# Reading an antibody interface with a MarR family regulator, swap by swap

The starting design is an antibody Fv, a heavy and a light variable domain, set against a MarR family transcriptional regulator from Pseudomonas.

Target: MEAFFFGYQAFTAKADEMLERRGLSRVHQRIVFFIGRYPDLSVKELLDRLGVSKQALNMPLRQLTEMGLVQGVASPTDKRKRLLCLTPDGTSLEESLRREQVKLLQKAFAQAGEAAVDGWMAVNRALGDSRQA

Starting design: VH: DVQLQESGPSLVKPSQTLSLTCSVTGDSDDVAFSSWIRKFPGNRLEYMGYVLSDGRTYYNPSLKSRISITRDTSKNQYYLDLNSVTTEDTATYYCANISFDYWGQGTLVTVSA VL: DIVLTQSPATLSVTPGNSVSLSCRASQSVSNNLHWYQQKSHESPRLLIKYVKTLMSGIPSRFSGSGSGTDFTLSINSVETEDFGMYFCQQWSRYHATFGGGTKLEIK

Structure prediction before any mutation:
């Protein structure tokens, strides 16, 4: 349990610092991650993936839009639908955050060795399968 | 300081594949370098596409069947392959980061028999 | 795709005078409109992001305005170093498009 807590703390530390410099938090990172990963995501679909209330989403999403990181566009097939996508600046932010976390993992993998990485993957896959999507 | 440098052939024959490399040097790991843009004779600019560090790509629909953009993260290099070229693909090719803050110097590629 | 139409194609000006360059979009791009300068034998340089935000190191004689479909780049008191090509650019749905450019030249 202790190793899991300290590993998570290390994994998030640099990304949290990068977010804080911009007045952002982990919820903003999750928003840009899902919008970047799933093209043409509606606000409803974003809420479903985040597992948060509309009230909890509204201000962070507005902040990202006002900062020029996220944009909403009308659906080409249904003008009543708003679809979300990242701007180039939003894509750059999401890439930079993810790159820092990948760097940390790569360093840890090199220190731990291939067998430990395989075990880590197996444990995480098992945890992910139990959580019900 | 970040520097981008395009490299590859300056002359390609019709129907061949145009292959270019973008090499990134400098200290900034915080800047994503993943886009290709070209400028035709007559000053028309065309966005070609991008690749992200996890392999996700976007390609201009007009090029989608002919274009491939890839990355070697260990070398800080990005690659453009454009298949089945014609004389209409003659242009100056630039690499840039995704938000277009940083551009390479550009390399002229002529497609001619 | 969103078409950006720049006018005029060529603009001749005497240094010291002020100019305005037009960019019109075929449909609304909101505020996702950006301006670039390209001098002979150089790469494009980003001047203005999001209609009016001046990039670091760009002289204050450059300014941008507009919204939706109609945008303007203004240069107050043109200097000899300002001659060259100017492009507008938009980003929508993962795809960038550029205007055809305006050549700013000495009268």
């Amino acid at each position: 349990m202790e190793a899991f807590f300290f590993g998570y703390q290390a994994f998030t530390a640099k990304a949290d610092e990068m977010l804080e410099r911009r007045g952002l938090s982990r919820v903003h990172q999750r928003i840009v991650f899902f919008i970047g990963r799933y093209p043409d995501l509606s606000v409803k679909e974003l809420l479903d993936r985040l597992g948060v209330s509309k009230q909890a989403l509204n201000m962070p999403l507005r902040q990202l839009t006002e900062m020029g990181l996220v944009q909403g566009v009308a659906s080409p097939t249904d003008k009543r639908k708003r679809l979300l996508c990242l701007t180039p600046d939003g894509t750059s932010l999401e890439e930079s955050l993810r790159r820092e976390q990948v760097k940390l993992l790569q360093k840890a993998f090199a220190q731990a060795g291939e067998a430990a990485v395989d075990g880590w993957m197996a444990v995480n896959r098992a945890l992910g399968d139990s959580r019900q999507a | 300081d970040v520097q981008l440098q395009e490299s590859g052939p300056s002359l390609v024959k019709p129907s061949q594949t145009l292959s270019l490399t973008c090499s990134v040097t400098g200290d900034s790991d915080d800047v994503a370098f993943s886009s290709w843009i070209r400028k035709f004779p007559g000053n028309r600019l065309e966005y070609m596409g991008y690749v992200l560090s996890d392999g996700r790509t976007y390609y201009n629909p007009s090029l989608k069947s002919r274009i491939s953009i890839t990355r070697d993260t260990s070398k800080n290099q990005y690659y453009l392959d454009l298949n089945s070229v014609t004389t209409e693909d003659t242009a100056t090719y630039y690499c840039a980061n995704i938000s277009f803050d940083y551009w390479g110097q550009g390399t002229l590629v002529t497609v001619s028999a | 795709d969103i078409v950006l139409t720049q006018s005029p194609a060529t603009l001749s000006v005497t240094p010291g005078n002020s100019v305005s360059l037009s960019c019109r979009a075929s449909q609304s791009v909101s505020n996702n409109l950006h301006w670039y300068q390209q001098k002979s034998h150089e790469s494009p340089r980003l001047l203005i992001k999001y209609v009016k935000t001046l990039m670091s190191g760009i002289p204050s004689r450059f300014s941008g305005s507009g919204s939706g479909t109609d945008f303007t780049l203004s240069i107050n008191s043109v200097e000899t170093e300002d001659f060259g090509m100017y492009f507008c650019q938009q980003w929508s749905r993962y795809h960038a498009t550029f205007g055809g450019g305006t050549k700013l030249e000495i009268k």

Residues are numbered sequentially along each chain, not by an antibody convention. The heavy chain lies mainly along the target helix running from Pro88 to Lys103. The light chain also reaches that helix's beginning, along with the target's Pro39–Asp40 loop and the region around Gly68 and Gln71.

Every structure and effect described here comes from computation, and none has been measured. Each trial alters the working design, the best so far, and is compared with it.

## Light S30N

Q: Light Ser30, in CDR-L1, has no steady contact with the target. Would S30N help or hurt the predicted interaction?

A: Hurt. The complex can no longer be modelled with confidence, and the contacts do not explain why. The starting design stays.

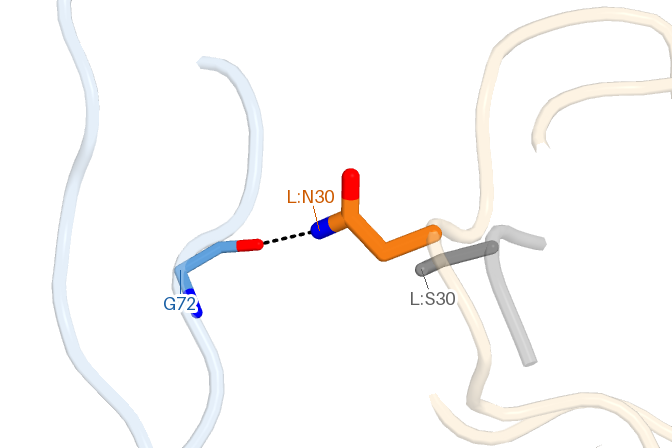
Light S30N near target Gly72, with the old side chain gray, the new one orange and the target blue. Each close-up shows one of several predicted models, with close polar atoms joined by dashes; the text follows the consensus of the predictions, so the two can differ.

## Heavy D30H and S99Y

Q: Heavy Asp30, in CDR-H1, makes a backbone hydrogen bond with target Ser96 and sits near the like-charged Glu100. Heavy Ser99, in CDR-H3, rests on target Pro88. Would D30H with S99Y hurt how this binder sticks?

A: Yes, the pair is predicted to hurt badly, and is dropped. No reliable binding arrangement emerges. Tyrosine may crowd target Pro88, but either swap could be responsible.

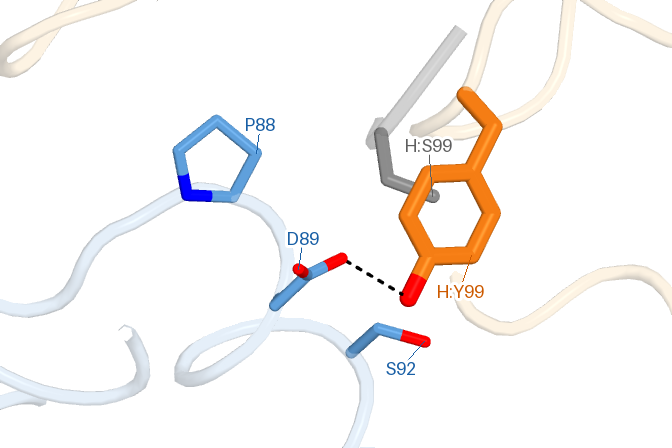
Heavy S99Y beside target Pro88, Asp89 and Ser92.

## Heavy S99R

Q: Heavy Ser99 touches target Pro88. Should I expect S99R to boost binding?

A: Yes, a boost is predicted, and S99R enters the working design. Arginine lies against target Pro88 and Ser92 and forms a salt bridge with Asp89. Its reach and positive charge probably suit this acidic spot in the current arrangement. Elsewhere, light Arg93 replaces light Asn32 in bonding to target Gln71, and heavy Arg71 loses its salt bridge with target Glu95.

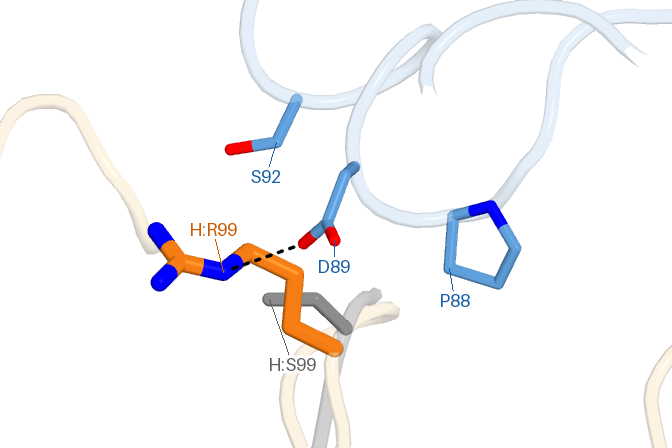
Heavy S99R beside target Pro88, Asp89 and Ser92.

## Heavy R99L and light W91F

Q: Heavy Arg99 contacts target Pro88, Ser92 and Asp89, while light Trp91, in CDR-L3, presses on Pro88. Does R99L with W91F compromise recognition?

A: Yes, predicted recognition suffers greatly, leaving the binder's position uncertain. Leucine cannot form a salt bridge, and phenylalanine offers proline a smaller ring surface. Either could matter, and neither swap is kept.

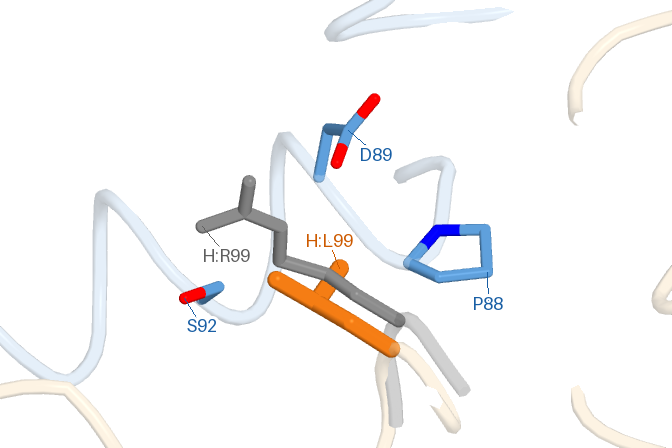
Heavy R99L beside target Pro88, Asp89 and Ser92.

## Heavy R99A and light W91Y

Q: Heavy Arg99 and light Trp91 both meet target Pro88. Does R99A with W91Y disrupt association?

A: Yes, modelled association is severely disrupted, with no dependable placement of the binder. Both side chains shrink, perhaps leaving the proline poorly covered, though their separate effects are unresolved. The working design stands.

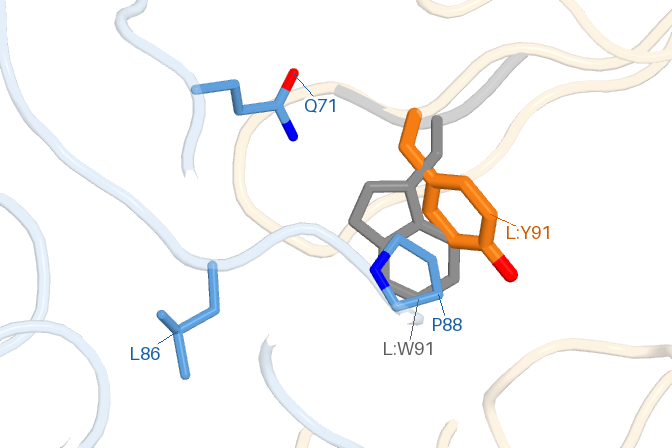
Light W91Y near target Gln71, Leu86 and Pro88.

## Heavy R99A

Q: Heavy Arg99 supplies packing and a salt bridge to target Asp89. Would R99A alone help or hurt the predicted interaction?

A: Hurt, by a wide margin, so arginine stays. Alanine only grazes target Pro88 and Asp89, and light Arg93 loses its contacts with target Gln71, Val73 and Cys85. New salt bridges from heavy Asp29 and Asp30 to target Lys14 and Arg22 suggest a shifted fit. In this background, arginine seems to help seat both chains.

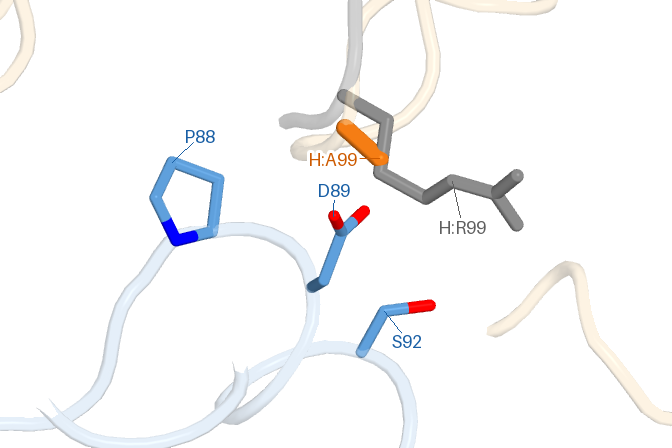
Heavy R99A beside target Pro88, Asp89 and Ser92.

## Heavy R56S

Q: Heavy Arg56, in CDR-H2, hydrogen-bonds to the backbone of target Gly36 and pairs with Glu94, while lying near the like-charged Arg98. Would R56S hurt how the binder sticks?

A: Yes, it is predicted to hurt a great deal and is discarded. The binder has no convincing placement. Serine is probably too short to reach target Gly36, and removing a possible repulsion does not compensate.

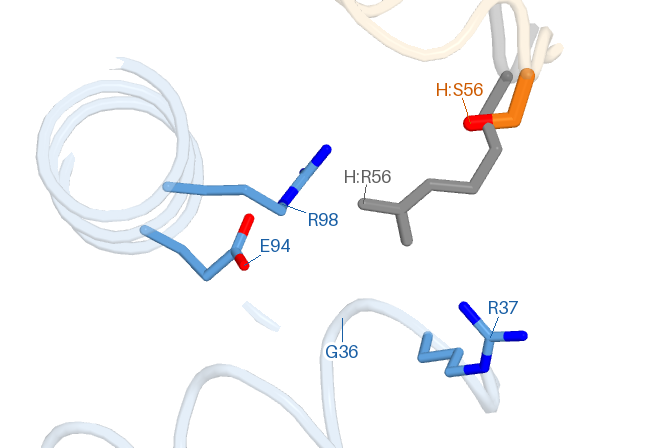
Heavy R56S near target Gly36, Arg37, Glu94 and Arg98.

## Light Y94M

Q: Light Tyr94, in CDR-L3, lies against target Pro39 and Cys85 and hydrogen-bonds to the backbone of Asp40. Should I expect Y94M to boost binding?

A: No, expect a steep decline, so tyrosine stays. Methionine makes no lasting contact. Neighbouring light Arg93 lets go of target Gln71 and Cys85, although light Asn32 regains Gln71. A flexible, greasy side chain apparently cannot replace a ring tipped with a hydroxyl.

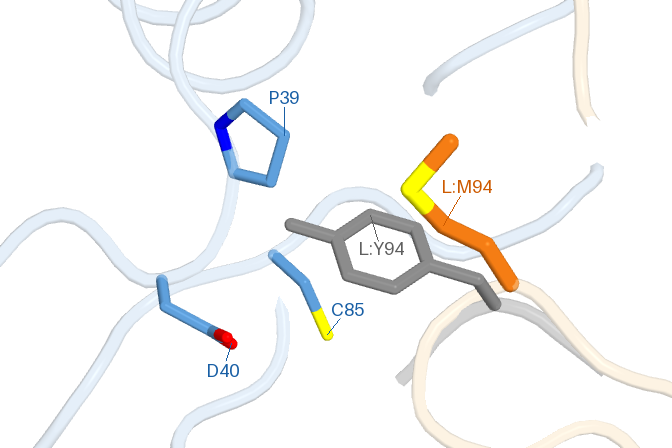
Light Y94M near target Pro39, Asp40 and Cys85.

## Light Y94G

Q: Light Tyr94 spans target Pro39, Asp40 and Cys85. Does Y94G compromise recognition?

A: Yes, predicted recognition is heavily compromised, and the swap is dropped. Glycine holds nothing steadily, and the neighbouring contacts shift just as with methionine. The shared result suggests that the trouble is losing tyrosine, whose ring and hydroxyl neither replacement supplies.

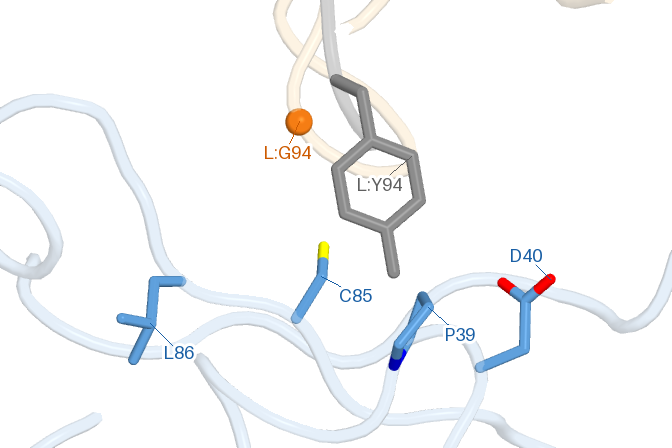
Light Y94G near target Pro39, Asp40, Cys85 and Leu86.

## Heavy L52Y

Q: Heavy Leu52, in CDR-H2, sits against target Thr91. Does L52Y disrupt association?

A: Yes, computed association is strongly disrupted, and no trustworthy complex forms. A long, rigid ring may not fit where leucine meets the helix. Leucine remains.

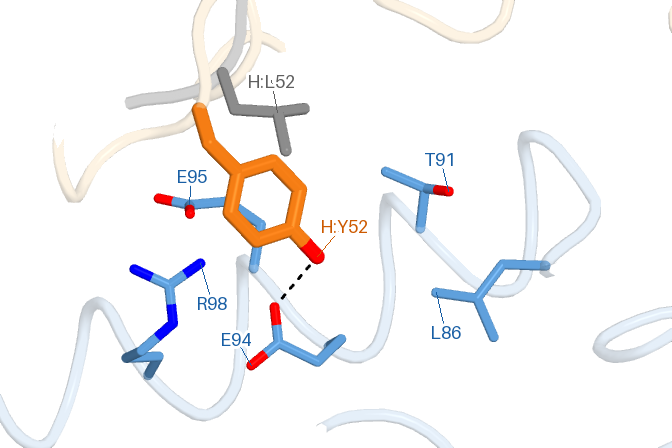
Heavy L52Y near target Leu86, Thr91, Glu94, Glu95 and Arg98.

## Heavy S53Y and light W91M

Q: Heavy Ser53, in CDR-H2, starts out bonded to target Glu95 through both backbone and side chain, and also to Arg98. Light Trp91 covers target Pro88. Would S53Y with W91M help or hurt the predicted interaction?

A: Hurt, and greatly, so both are set aside. The binding arrangement becomes uncertain. One swap puts bulk into a close polar contact and the other removes an aromatic surface, so either is a plausible cause.

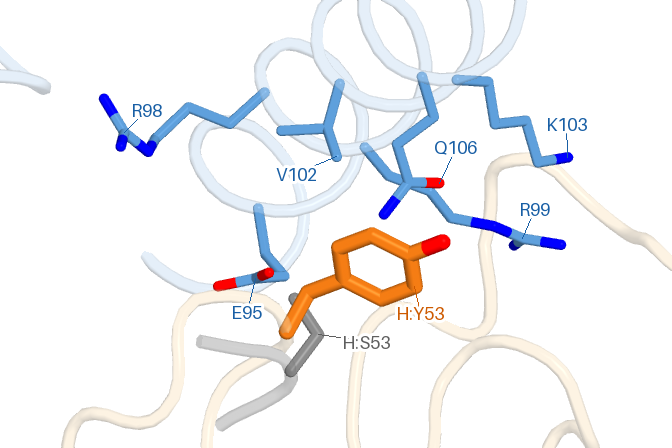
Heavy S53Y near target Glu95, Arg98, Arg99 and Lys103.

## Heavy F33S

Q: Heavy Phe33, in CDR-H1, leans on target Thr91 and Glu95. Would F33S hurt how the binder sticks?

A: No, it should actually help, and F33S joins the working design. Serine hydrogen-bonds to target Glu95, whose carboxylate likely prefers a hydroxyl to a nonpolar ring. Heavy Ser53 gains packing on that glutamate, as does heavy Asp29 on target Arg99.

The gain comes despite losing two salt bridges, heavy Asp54 to target Arg98 and heavy Arg56 to target Glu94. Heavy Arg56 also escapes the like charge of target Arg98.

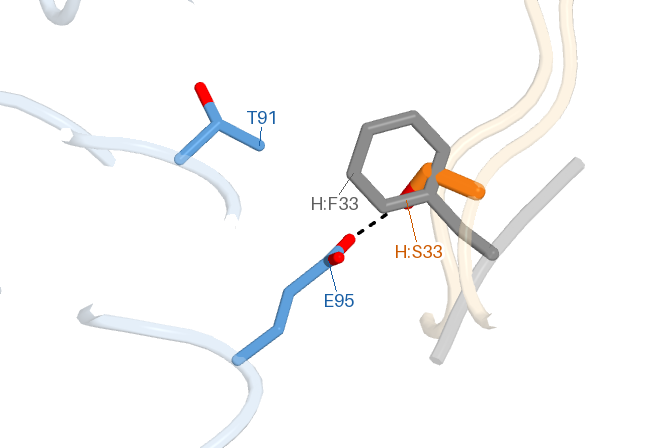
Heavy F33S beside target Thr91 and Glu95.

## Heavy R99Y and light S92D

Q: Heavy Arg99 engages target Pro88, Asp89 and Ser92. Light Ser92, in CDR-L3, only brushes target Gln71 and Val73. Should I expect R99Y with S92D to boost binding?

A: No, expect a large decline, with no settled position for the binder. Both trials with tyrosine at heavy 99 fare poorly, hinting at crowding, but each includes another swap. Here the added negative charge could also be at fault. Neither is kept.

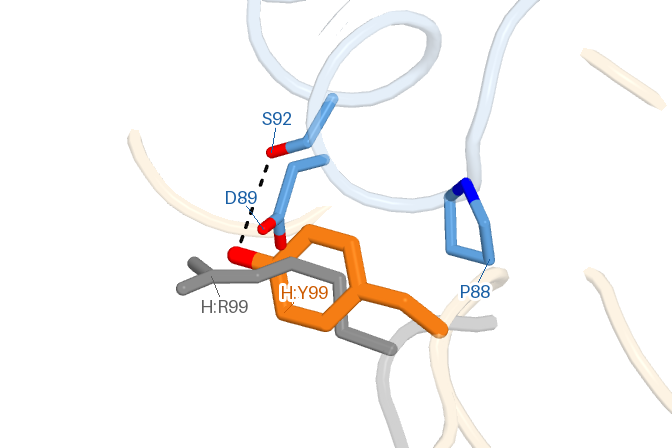
Heavy R99Y beside target Pro88, Asp89 and Ser92.

## Heavy R99A and light N32Q

Q: Heavy Arg99 still pairs with target Asp89 and touches Pro88 and Ser92. Light Asn32, in CDR-L1, now has only a faint contact with target Gln71. Does R99A with N32Q compromise recognition?

A: No, predicted recognition improves, and both swaps are carried forward. Alanine keeps the packing on target Pro88. The longer glutamine rests on target Thr87 and bonds to the backbone of Gly68, a bond light Tyr50 gives up. Light Asn31 gains hydrogen bonds to the backbones of target Thr65 and Glu66.

This added grip may make arginine dispensable. However, F33S has also arrived since R99A was tried alone, so the reversal cannot be assigned to N32Q by itself.

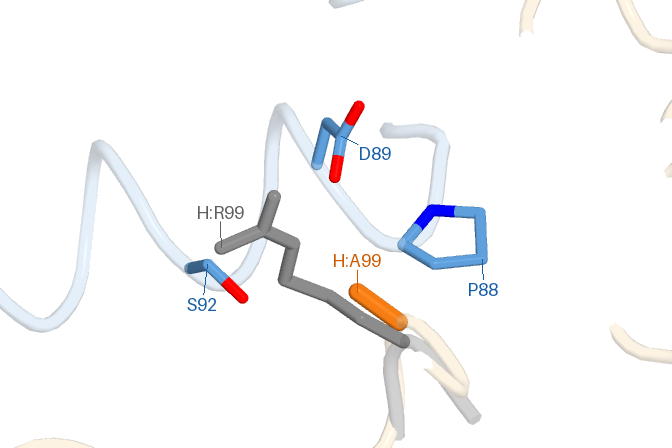
Heavy R99A beside target Pro88, Asp89 and Ser92.

## Heavy S33G

Q: Heavy Ser33 hydrogen-bonds to target Glu95. Does S33G disrupt association?

A: Yes, predicted association weakens, so serine stays. Glycine has no steady contact, and heavy Ser53 also loses its hydrogen bonds to target Glu95. Being small is apparently not enough here: the hydroxyl probably helps organize the bonds around the glutamate.

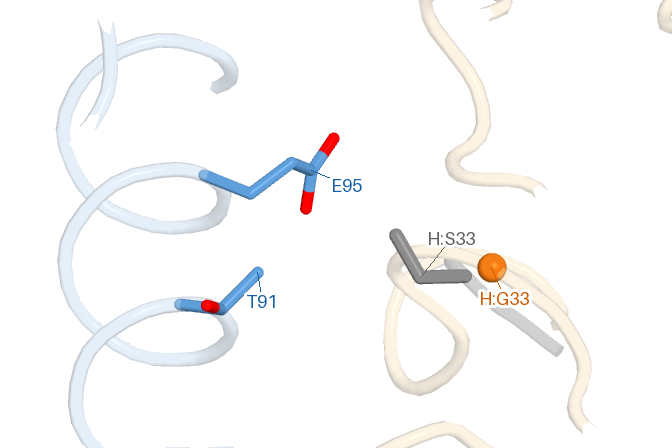
Heavy S33G beside target Thr91 and Glu95.

## Light R93G

Q: Light Arg93, in CDR-L3, forms a salt bridge with target Asp40, makes a backbone hydrogen bond with Gln71, and lies across Val73, Pro76 and Cys85. Would R93G help or hurt the predicted interaction?

A: Neither, really, and the working design is unchanged. Glycine retains only the backbone bond. Meanwhile heavy Arg56 gains a bond to the backbone of target Arg37, and light Tyr94 trades packing on target Pro39 for a bond to the Asp40 backbone. Either these adjustments compensate, or the arginine side chain adds less than its contacts suggest.

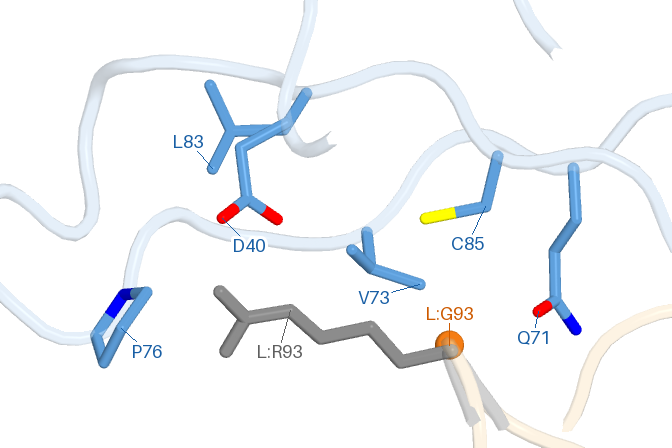
Light R93G near target Asp40, Gln71, Val73, Pro76 and Cys85.

## Heavy A99S and light R93G

Q: Heavy Ala99 touches target Pro88, and light Arg93 stretches across target Asp40, Gln71, Val73, Pro76 and Cys85. Would A99S with R93G hurt how the binder sticks?

A: No, likely no real effect, and neither is adopted. Serine hydrogen-bonds to target Asp89, Ser92 and the Pro88 backbone, while glycine again keeps the bond to Gln71. Since R93G alone is also neutral, serine seems about as good as alanine here. Its new bonds may merely repay the cost of displacing water.

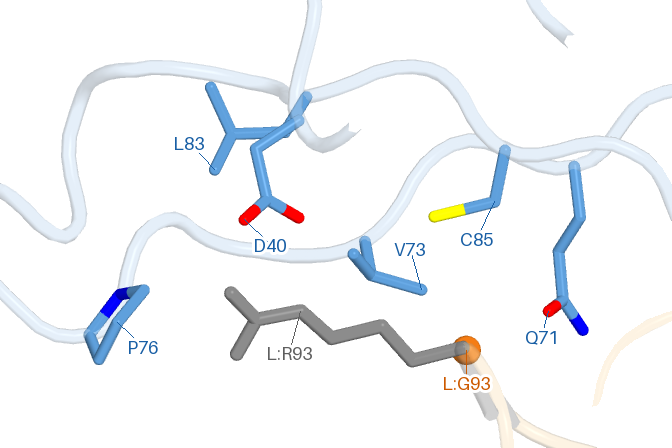
Light R93G near target Asp40, Gln71, Val73, Pro76 and Cys85.

## What this target wants

The best design carries heavy F33S, heavy S99A (by way of arginine) and light N32Q. It is predicted to bind far better than the start, with a confidently modelled interface.

Final design: VH: DVQLQESGPSLVKPSQTLSLTCSVTGDSDDVASSSWIRKFPGNRLEYMGYVLSDGRTYYNPSLKSRISITRDTSKNQYYLDLNSVTTEDTATYYCANIAFDYWGQGTLVTVSA VL: DIVLTQSPATLSVTPGNSVSLSCRASQSVSNQLHWYQQKSHESPRLLIKYVKTLMSGIPSRFSGSGSGTDFTLSINSVETEDFGMYFCQQWSRYHATFGGGTKLEIK

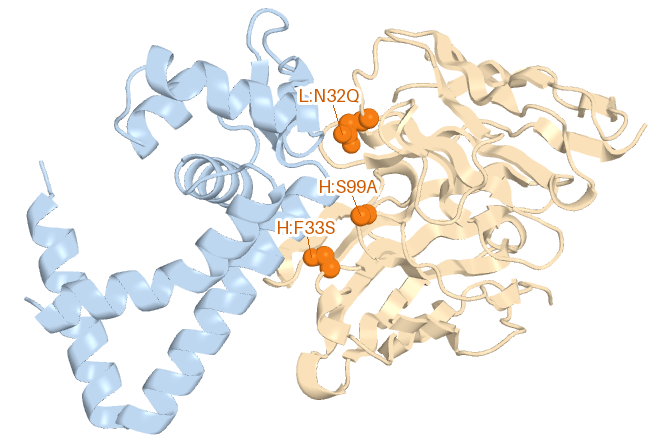
The final complex, with the target pale blue, the binder pale orange and side chains that differ from the start as orange spheres.

Along the target helix, the predictions favor small hydroxyl side chains at heavy 33 and 53, bonding to target Glu95. Target Pro88 is covered by light Trp91 with heavy Ile98 and Ala99, although tryptophan is never swapped alone. Heavy 99 depends on context: arginine is favored in the starting background, while alanine or serine serves once heavy Ser33 and light Gln32 are present. Salt bridges from light Lys49 to target Asp89 and heavy Asp29 to target Lys103 persist, but are untested.

Beyond the helix, the predictions favor side chains that reach the target's backbone: heavy Arg56 at Gly36, and light Asn31 and Gln32 at Thr65, Glu66 and Gly68. They also favor tyrosine at light 94, against target Pro39 and Asp40, whereas light 93 can lose its side chain at little cost.

They argue against shortening heavy Arg56 to serine, replacing light Tyr94, putting phenylalanine or glycine at heavy 33, or placing asparagine at light 30. Tyrosine is also one to avoid at heavy 52 and, less certainly, at heavy 53 and 99, where the helix seems to leave little room for a ring.